# Design review: a minibinder against tautomerase

The binder covered a surface of tautomerase formed by the edge of its first β-strand, the largely hydrophobic face of the neighbouring helix, and a patch nearer the C-terminus. The 89-residue minibinder paired its fourth strand with the target's strand, laid its first helix along the target's helix, and rested its second helix by the target's N-terminus.

Target sequence: MPYVNIKITREGATPEQKAELIKGVTNLLVDVLDKNPATTFVVIDEVNPEDWGIGGLPVAEYRKTLDKPS

Starting design: MRATLRLLDSSRNAYLYEVDVDGDVVYVYVKAASDSPEYVRRIEELARRLAILLVRVGLGAYAMVEIYEDEREARRALDEFLRRERRSR

Backbone model:
């Protein structure tokens, strides 16, 4: 019984995009890990960019520090 | 479309991946059911394909995915989420 939580920035995701994501994630868990789709739970949370941080910075500022390819 | 995967951190059965898909970075946290090398290879495949999916759908610009596939951890996490949803209603 896998549980998947997906956090995305609040950028105007449509119900159609969310449905495609939920279906795609569920299918990947079947294909790669042999999970039962009937007991696979997926939740999508939309998060304001200012509520995201990494390395002590809001995510938009952190991304500026990754300007060069790694 | 190319995905470059990097392991940022790990502990017993828990893996945090950074997946760069043509400049869009998705973070994938997996609480795995097994830590065998073969299973971990499958977890890495999952993380790469998940990140690609997010980008293809148009939702991958700043994304974090948490996957709880260990049965006990998945049940606990889902129960906690459902409790919060009932309270916020």
């Amino acid at each position: 019984m896998p549980y998947v939580n997906i956090k995305i920035t609040r950028e105007g995701a449509t119900p159609e995009q969310k449905a495609e994501l939920i279906k795609g994630v569920t299918n990947l868990l079947v294909d790669v890990l042999d999970k039962n789709p009937a007991t696979t739970f997926v939740v999508i949370d939309e998060v304001n960019p200012e509520d995201w941080g990494i390395g002590g910075l809001p995510v938009a500022e952190y991304r500026k520090t990754l300007d060069k390819p790694s | 479309m190319r995905a470059t995967l990097r392991l940022l951190d790990s502990s017993r059965n828990a893996y945090l991946y950074e997946v760069d898909v043509d400049g869009d970075v998705v973070y994938v946290y997996v609480k795995a059911a097994s830590d065998s090398p073969e299973y971990v290879r499958r977890i890495e495949e999952l993380a790469r394909r998940l990140a690609i999916l997010l980008v293809r759908v148009g939702l991958g610009a700043y994304a974090m995915v948490e996957i709880y596939e260990d049965e006990r951890e998945a049940r606990r996490a889902l129960d906690e989420f459902l409790r919060r949803e009932r309270r916020s209603r």

All complexes were computed models, and all binding outcomes were predictions drawn from them, not measurements. Each mutant was made from the best design so far, and its edits were carried forward only where stated.

## The target's helix and the loop after it

Predicted binding by the E45R mutant resembled that of the starting design. The binder's glutamate had packed against target V32, which the arginine only grazed, suggesting that neither this contact nor the charge mattered much.

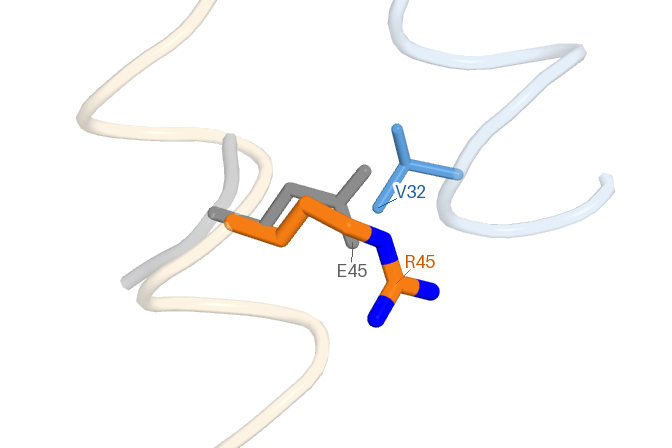
E45R is shown beside target V32, with the old side chain in gray, the new one in orange and the target in blue. Throughout, dashed lines are the polar contacts of just the one model drawn; the discussion ignores those that don't recur across predictions.

R49L left the binder's modelled hold on the target as it was. Leucine kept the packing against target L28 but gave up the salt bridge to target D31. Exposed salt bridges often contribute little, since water competes for both charges.

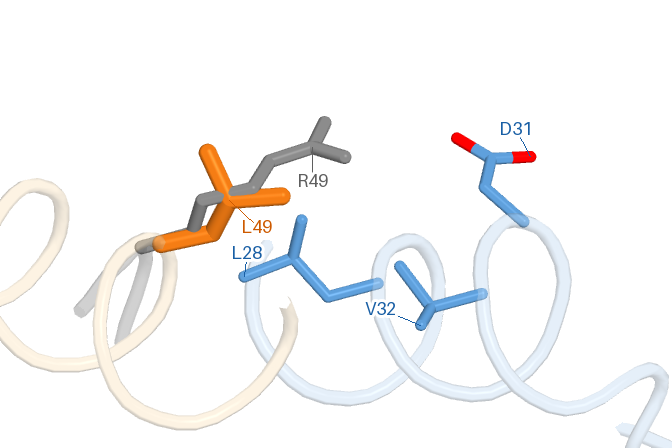
R49L is shown with target L28, D31 and V32.

E69I appeared inconsequential for predicted binding. This residue, in the loop after the binder's fourth strand, traded packing and a salt bridge with target K35 for hydrophobic contact with target L33, perhaps an even exchange.

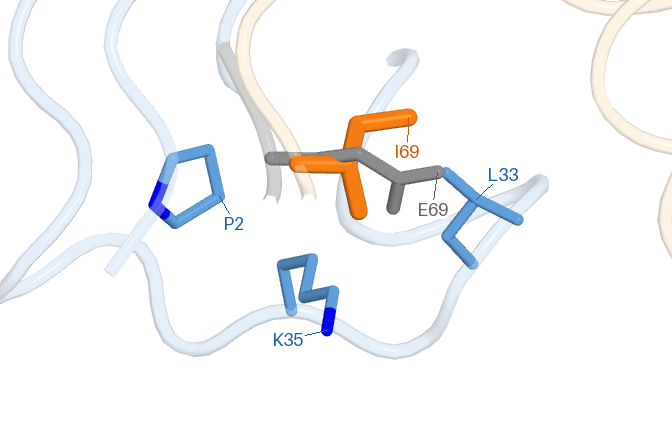
E69I is shown with target P2, L33 and K35.

## The end of the strand pair and the helix face

According to the prediction, the Y62H mutant bound no differently from the best design so far. Histidine preserved the fourth strand's backbone hydrogen bond to target T9 and the packing on target T9 and V59, while exchanging target R63 for W52.

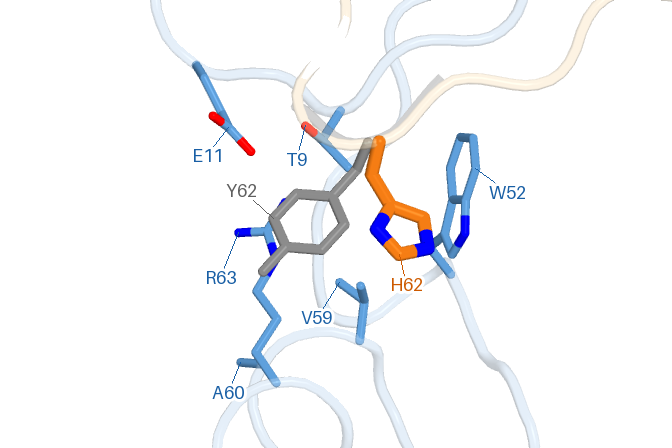
Y62H is shown with target T9, W52, V59 and R63.

Computed binding by R6K/L46M/R49K matched that of the best design so far. Binder position 6 made no lasting contact with the target before or after. In the first helix, methionine kept target L29, V32 and L33 but lost L28, while lysine lay against target L28 without the salt bridge to D31. The helix face stayed hydrophobic, which may have sufficed.

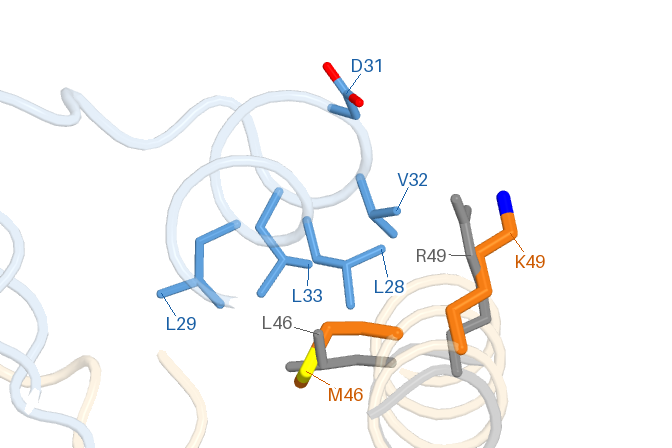
L46M and R49K are shown with target L28, L29, D31, V32 and L33.

L54V/V57L/Y68L left the predicted hold unchanged. The shorter valine at binder position 54 nearly withdrew from target L21, but the longer leucine at 57 reached it, possibly in compensation. Leucine at 68 retained both the backbone hydrogen bond and the packing with target Y3.

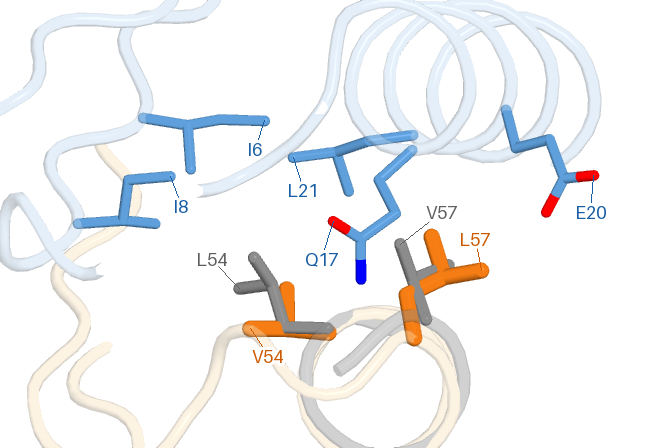
L54V and V57L are shown with target I6, I8, Q17, E20 and L21.

## The rim of the interface and the paired strand

Y39R/Y62G/F81H seemed to have no bearing on modelled binding. Arginine lost the packing on target L33 and sat near the like charge of target K35. Glycine kept only the backbone bond to target T9, and histidine, in the second helix, merely brushed target V43 and its neighbours. None of the three original aromatic side chains appeared essential.

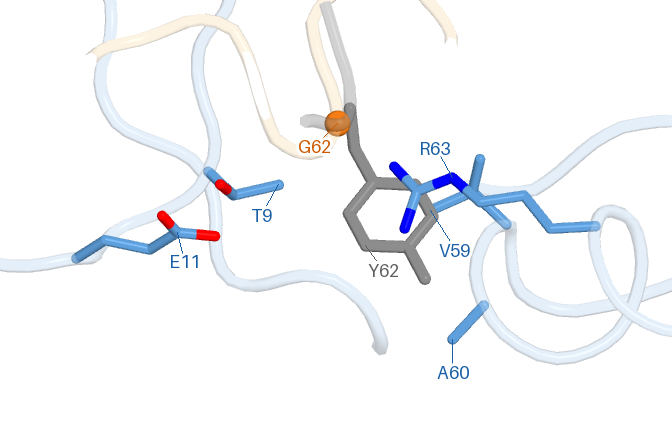
Y62G is shown with target T9, V59 and R63.

R49P/E69N/E71K was predicted to bind worse than the best design so far. Proline still touched target L28 but lacked the salt bridge to D31, asparagine replaced the salt bridge to target K35 with a hydrogen bond, and lysine lost the bond to the backbone of target M1. Each of these interactions had been lost earlier without predicted cost. Proline, which lacks the amide hydrogen needed within a helix, was therefore a plausible cause, although no mutant isolated it.

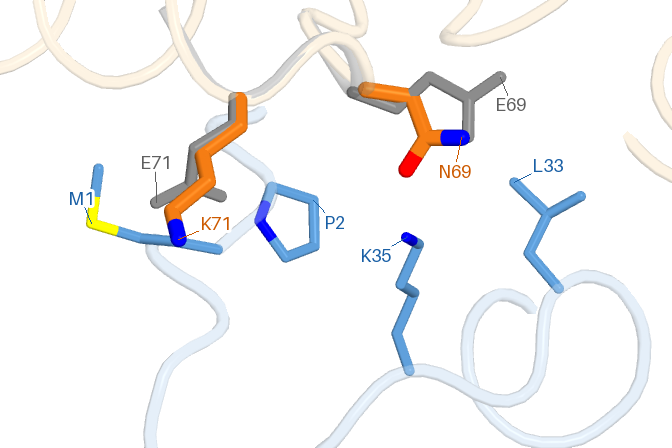
E69N and E71K are shown with target M1, P2, L33 and K35.

Expected binding by A63E was similar to that of the best design so far. The alanine, in the binder's fourth strand, had only skimmed target K7, I8 and W52. Glutamate packed against target I8 but formed no salt bridge with the nearby K7.

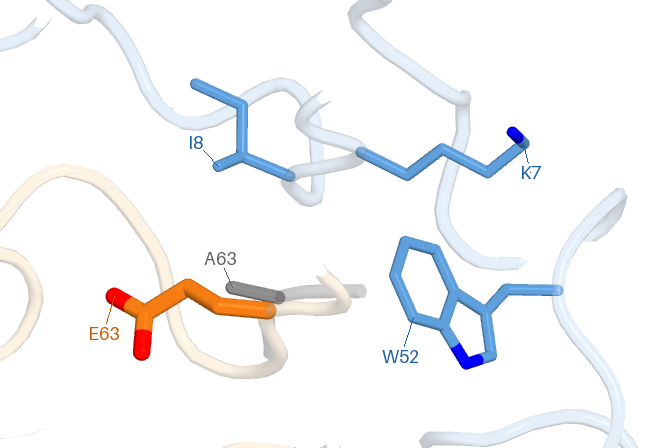
A63E is shown with target K7, I8 and W52.

Y27R/L54A/E71A loosened the binder's computed hold. Arginine in the third strand scarcely reached target I54, where tyrosine had packed, and the alanines at 54 and 71 lost target L21 and M1, respectively. Binder L59 also exchanged target A13 and Q17 for L21. Thinner hydrophobic packing may have explained the decline, but the three edits could not be separated.

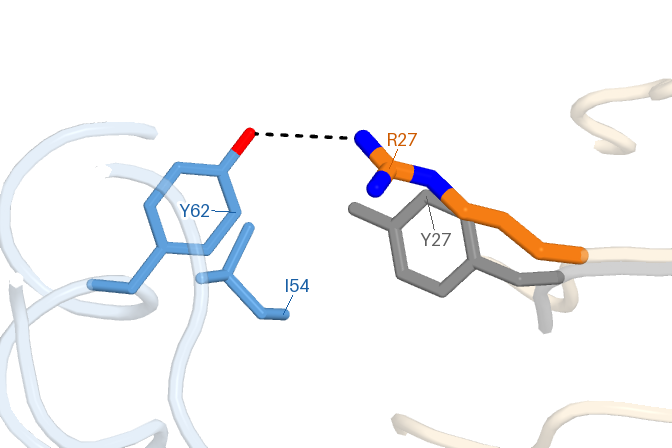
Y27R is shown with the target's I54 and Y62.

V57L/E66L/I67A appeared neutral for predicted binding. Leucine at binder position 57 again reached target L21 and kept its backbone bond to Q17. Leucine at 66 lost the salt bridge to target K7, and alanine at 67 lost most of the contact with target V4. The backbone pairing with target N5 survived, and may have mattered more than either side chain.

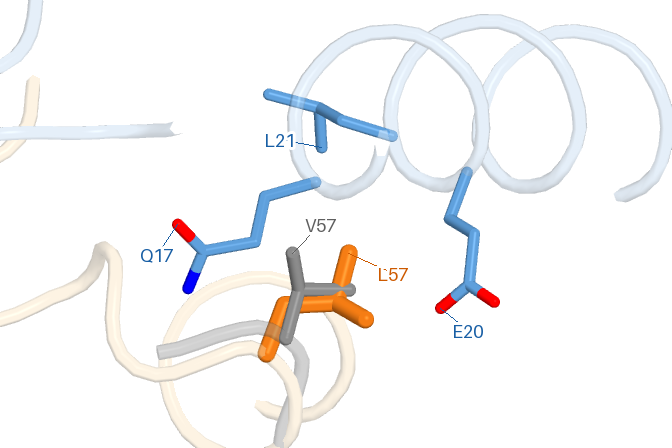
V57L is shown with target Q17, E20 and L21.

According to the prediction, A61E/I67V/E69D bound better than the best design so far, and all three edits were carried forward. Valine kept the packing on target V4, while aspartate kept the salt bridge to target K35 and now packed on L33. In the binder's first helix, R49 gained target V32 and L53 gained target L28.

Glutamate at loop position 61, however, lost the backbone bond to target R63 and lay near the like charge of target E11. The shorter side chains at 67 and 69 may have let the binder settle more closely, but the contacts did not single out any edit.

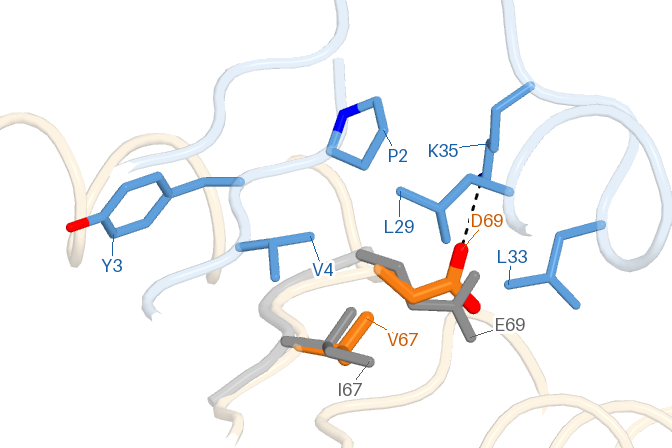
I67V and E69D are shown with target V4, L29, L33 and K35.

Modelled binding by V25T/Y62D/F81N resembled that of the new best design. Binder position 25 stayed out of steady contact. Where tyrosine had packed on target V59 and R63, aspartate touched target T9 and W52 and formed a salt bridge with R63, perhaps offset by repulsion from target E11. Asparagine traded packing on target V43 for a hydrogen bond to Y3.

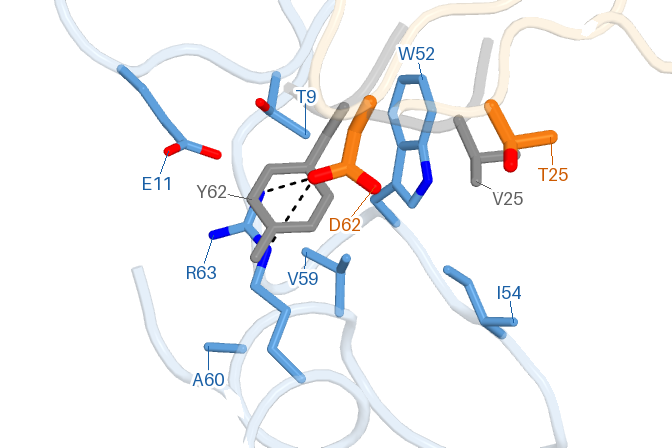
V25T and Y62D are shown with target T9, E11, W52, V59 and R63.

V65A left the predicted hold about the same. The valine in the binder's fourth strand had packed against target I6, whereas alanine made only glancing contact with target N5 and I6. A smaller side chain seemed to be tolerated here.

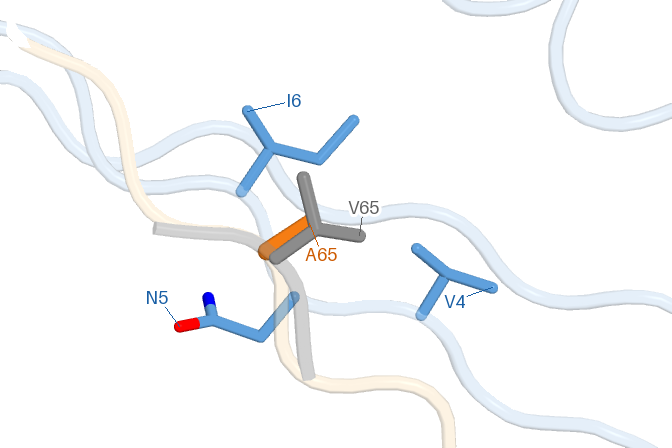
V65A is shown with target V4, N5 and I6.

D24E/E61P/Y62G appeared to make no difference to computed binding. Binder position 24 had no steady contact in either form. Proline removed the like charge near target E11 and restored the backbone bond to R63, while glycine gave up the packing on target V59 and R63. These effects may have cancelled, or each may have been small.

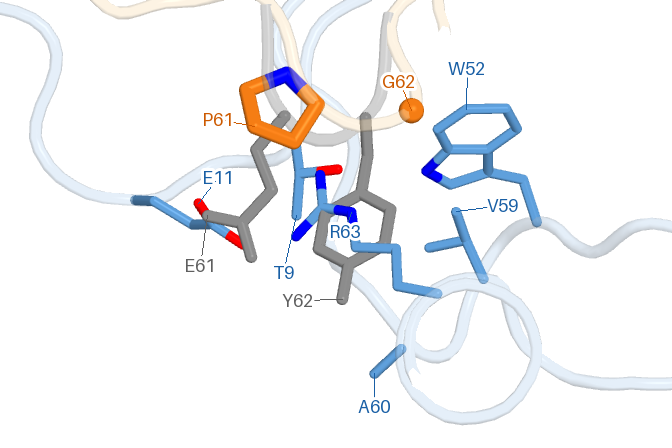
E61P and Y62G are shown with target E11, W52, V59 and R63.

## The C-terminal turn of the target's helix

R42Y was predicted to bind no differently from the best design so far. In that design the arginine, in the binder's first helix, lightly touched target V32 and L33. Tyrosine packed more fully on target V32, while binder D69 lost its contact with target L33.

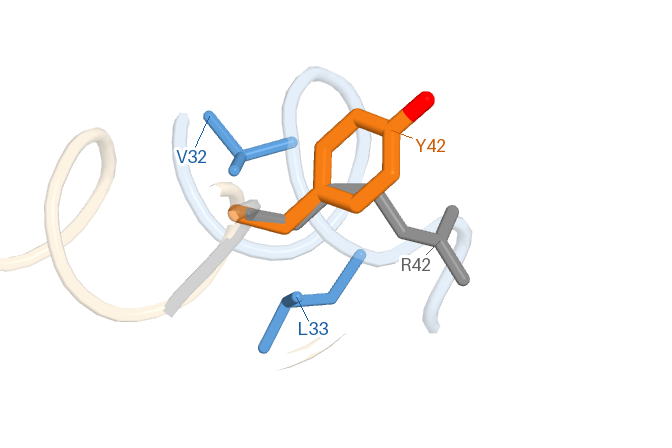
R42Y is shown with target V32 and L33.

## The strand pair beside target W52

Predicted binding by the M64I mutant surpassed that of the best design so far, and the edit was carried forward. Both residues made the backbone hydrogen bond to target K7. Isoleucine also packed on target W52, a contact that methionine had made in the starting design but had since lost. As a β-branched residue, isoleucine favors strand geometry and may have steadied the pairing.

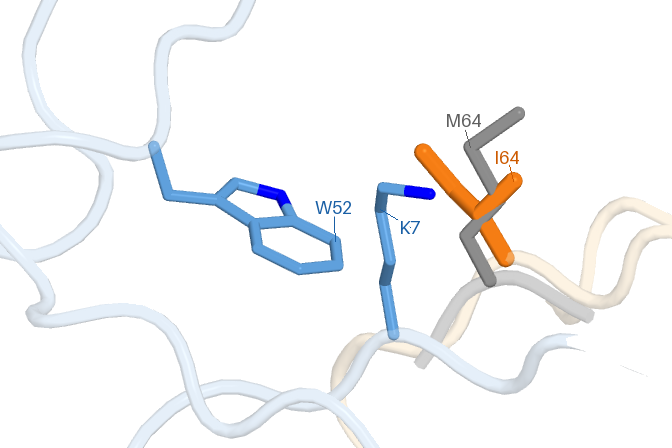
M64I is shown with target K7 and W52.

I64L left the modelled hold looser than in the best design so far. Leucine kept the backbone bond to target K7 and packed on both K7 and W52, so touching the tryptophan could not alone explain isoleucine's advantage. Nearby, binder E61 lost a salt bridge to target R63 and binder Y62 lost packing on target W52 and I54, although both gained backbone hydrogen bonds. Since neither leucine nor methionine is β-branched, side-chain shape was a likely explanation for all three variants.

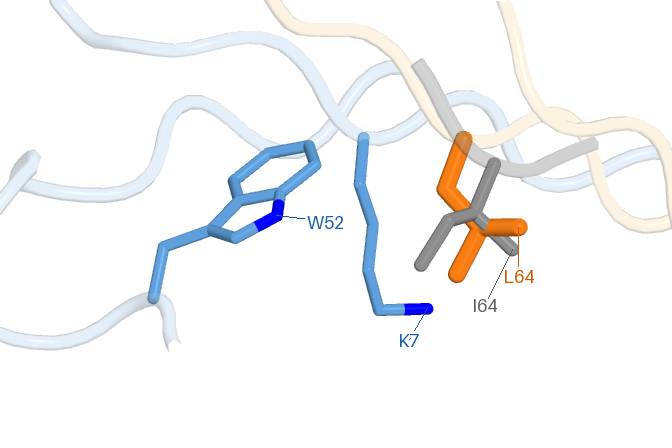
I64L is shown with target K7 and W52.

## The interface as a whole

The best design overall carried A61E/M64I/I67V/E69D. It was predicted to bind far better than the starting design, and its interface was modelled with confidence.

Final design: MRATLRLLDSSRNAYLYEVDVDGDVVYVYVKAASDSPEYVRRIEELARRLAILLVRVGLGEYAIVEVYDDEREARRALDEFLRRERRSR

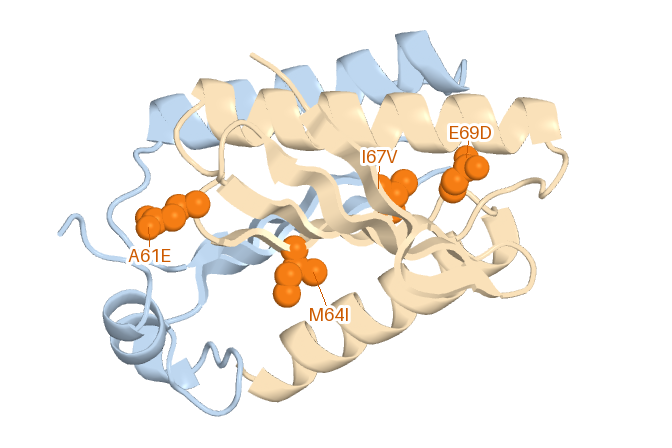
The final complex is shown with the target in pale blue, the binder in pale orange and the side chains that differ from the start as orange spheres.

The predictions favored a binder strand that paired through its backbone at positions 64, 66 and 68 with target K7, N5 and Y3. The clearest side-chain preference was for isoleucine over methionine or leucine at binder position 64, beside target W52. Glutamate at 61, valine at 67 and aspartate at 69 were favored as a group, and in the final model they met target R63, V4 and K35, respectively.

Alongside the strand, the favored designs covered the target's helix from L21 to L33 with hydrophobic side chains at binder positions 46, 50, 53 and 54. Binder L59 lay on target I8, and binder L78 on target Y3 and F41. Positions 50, 53, 59 and 78 were never edited, so their roles rested on contacts alone.

Predicted binding tolerated the loss of individual salt bridges and varied replacements at binder positions 62 and 81. It argued against proline within the first helix, and against stripping hydrophobic bulk from binder positions 27 and 54 together. Both cautions came from combined mutants that also replaced binder E71, so keeping that glutamate by target M1 was the safer reading.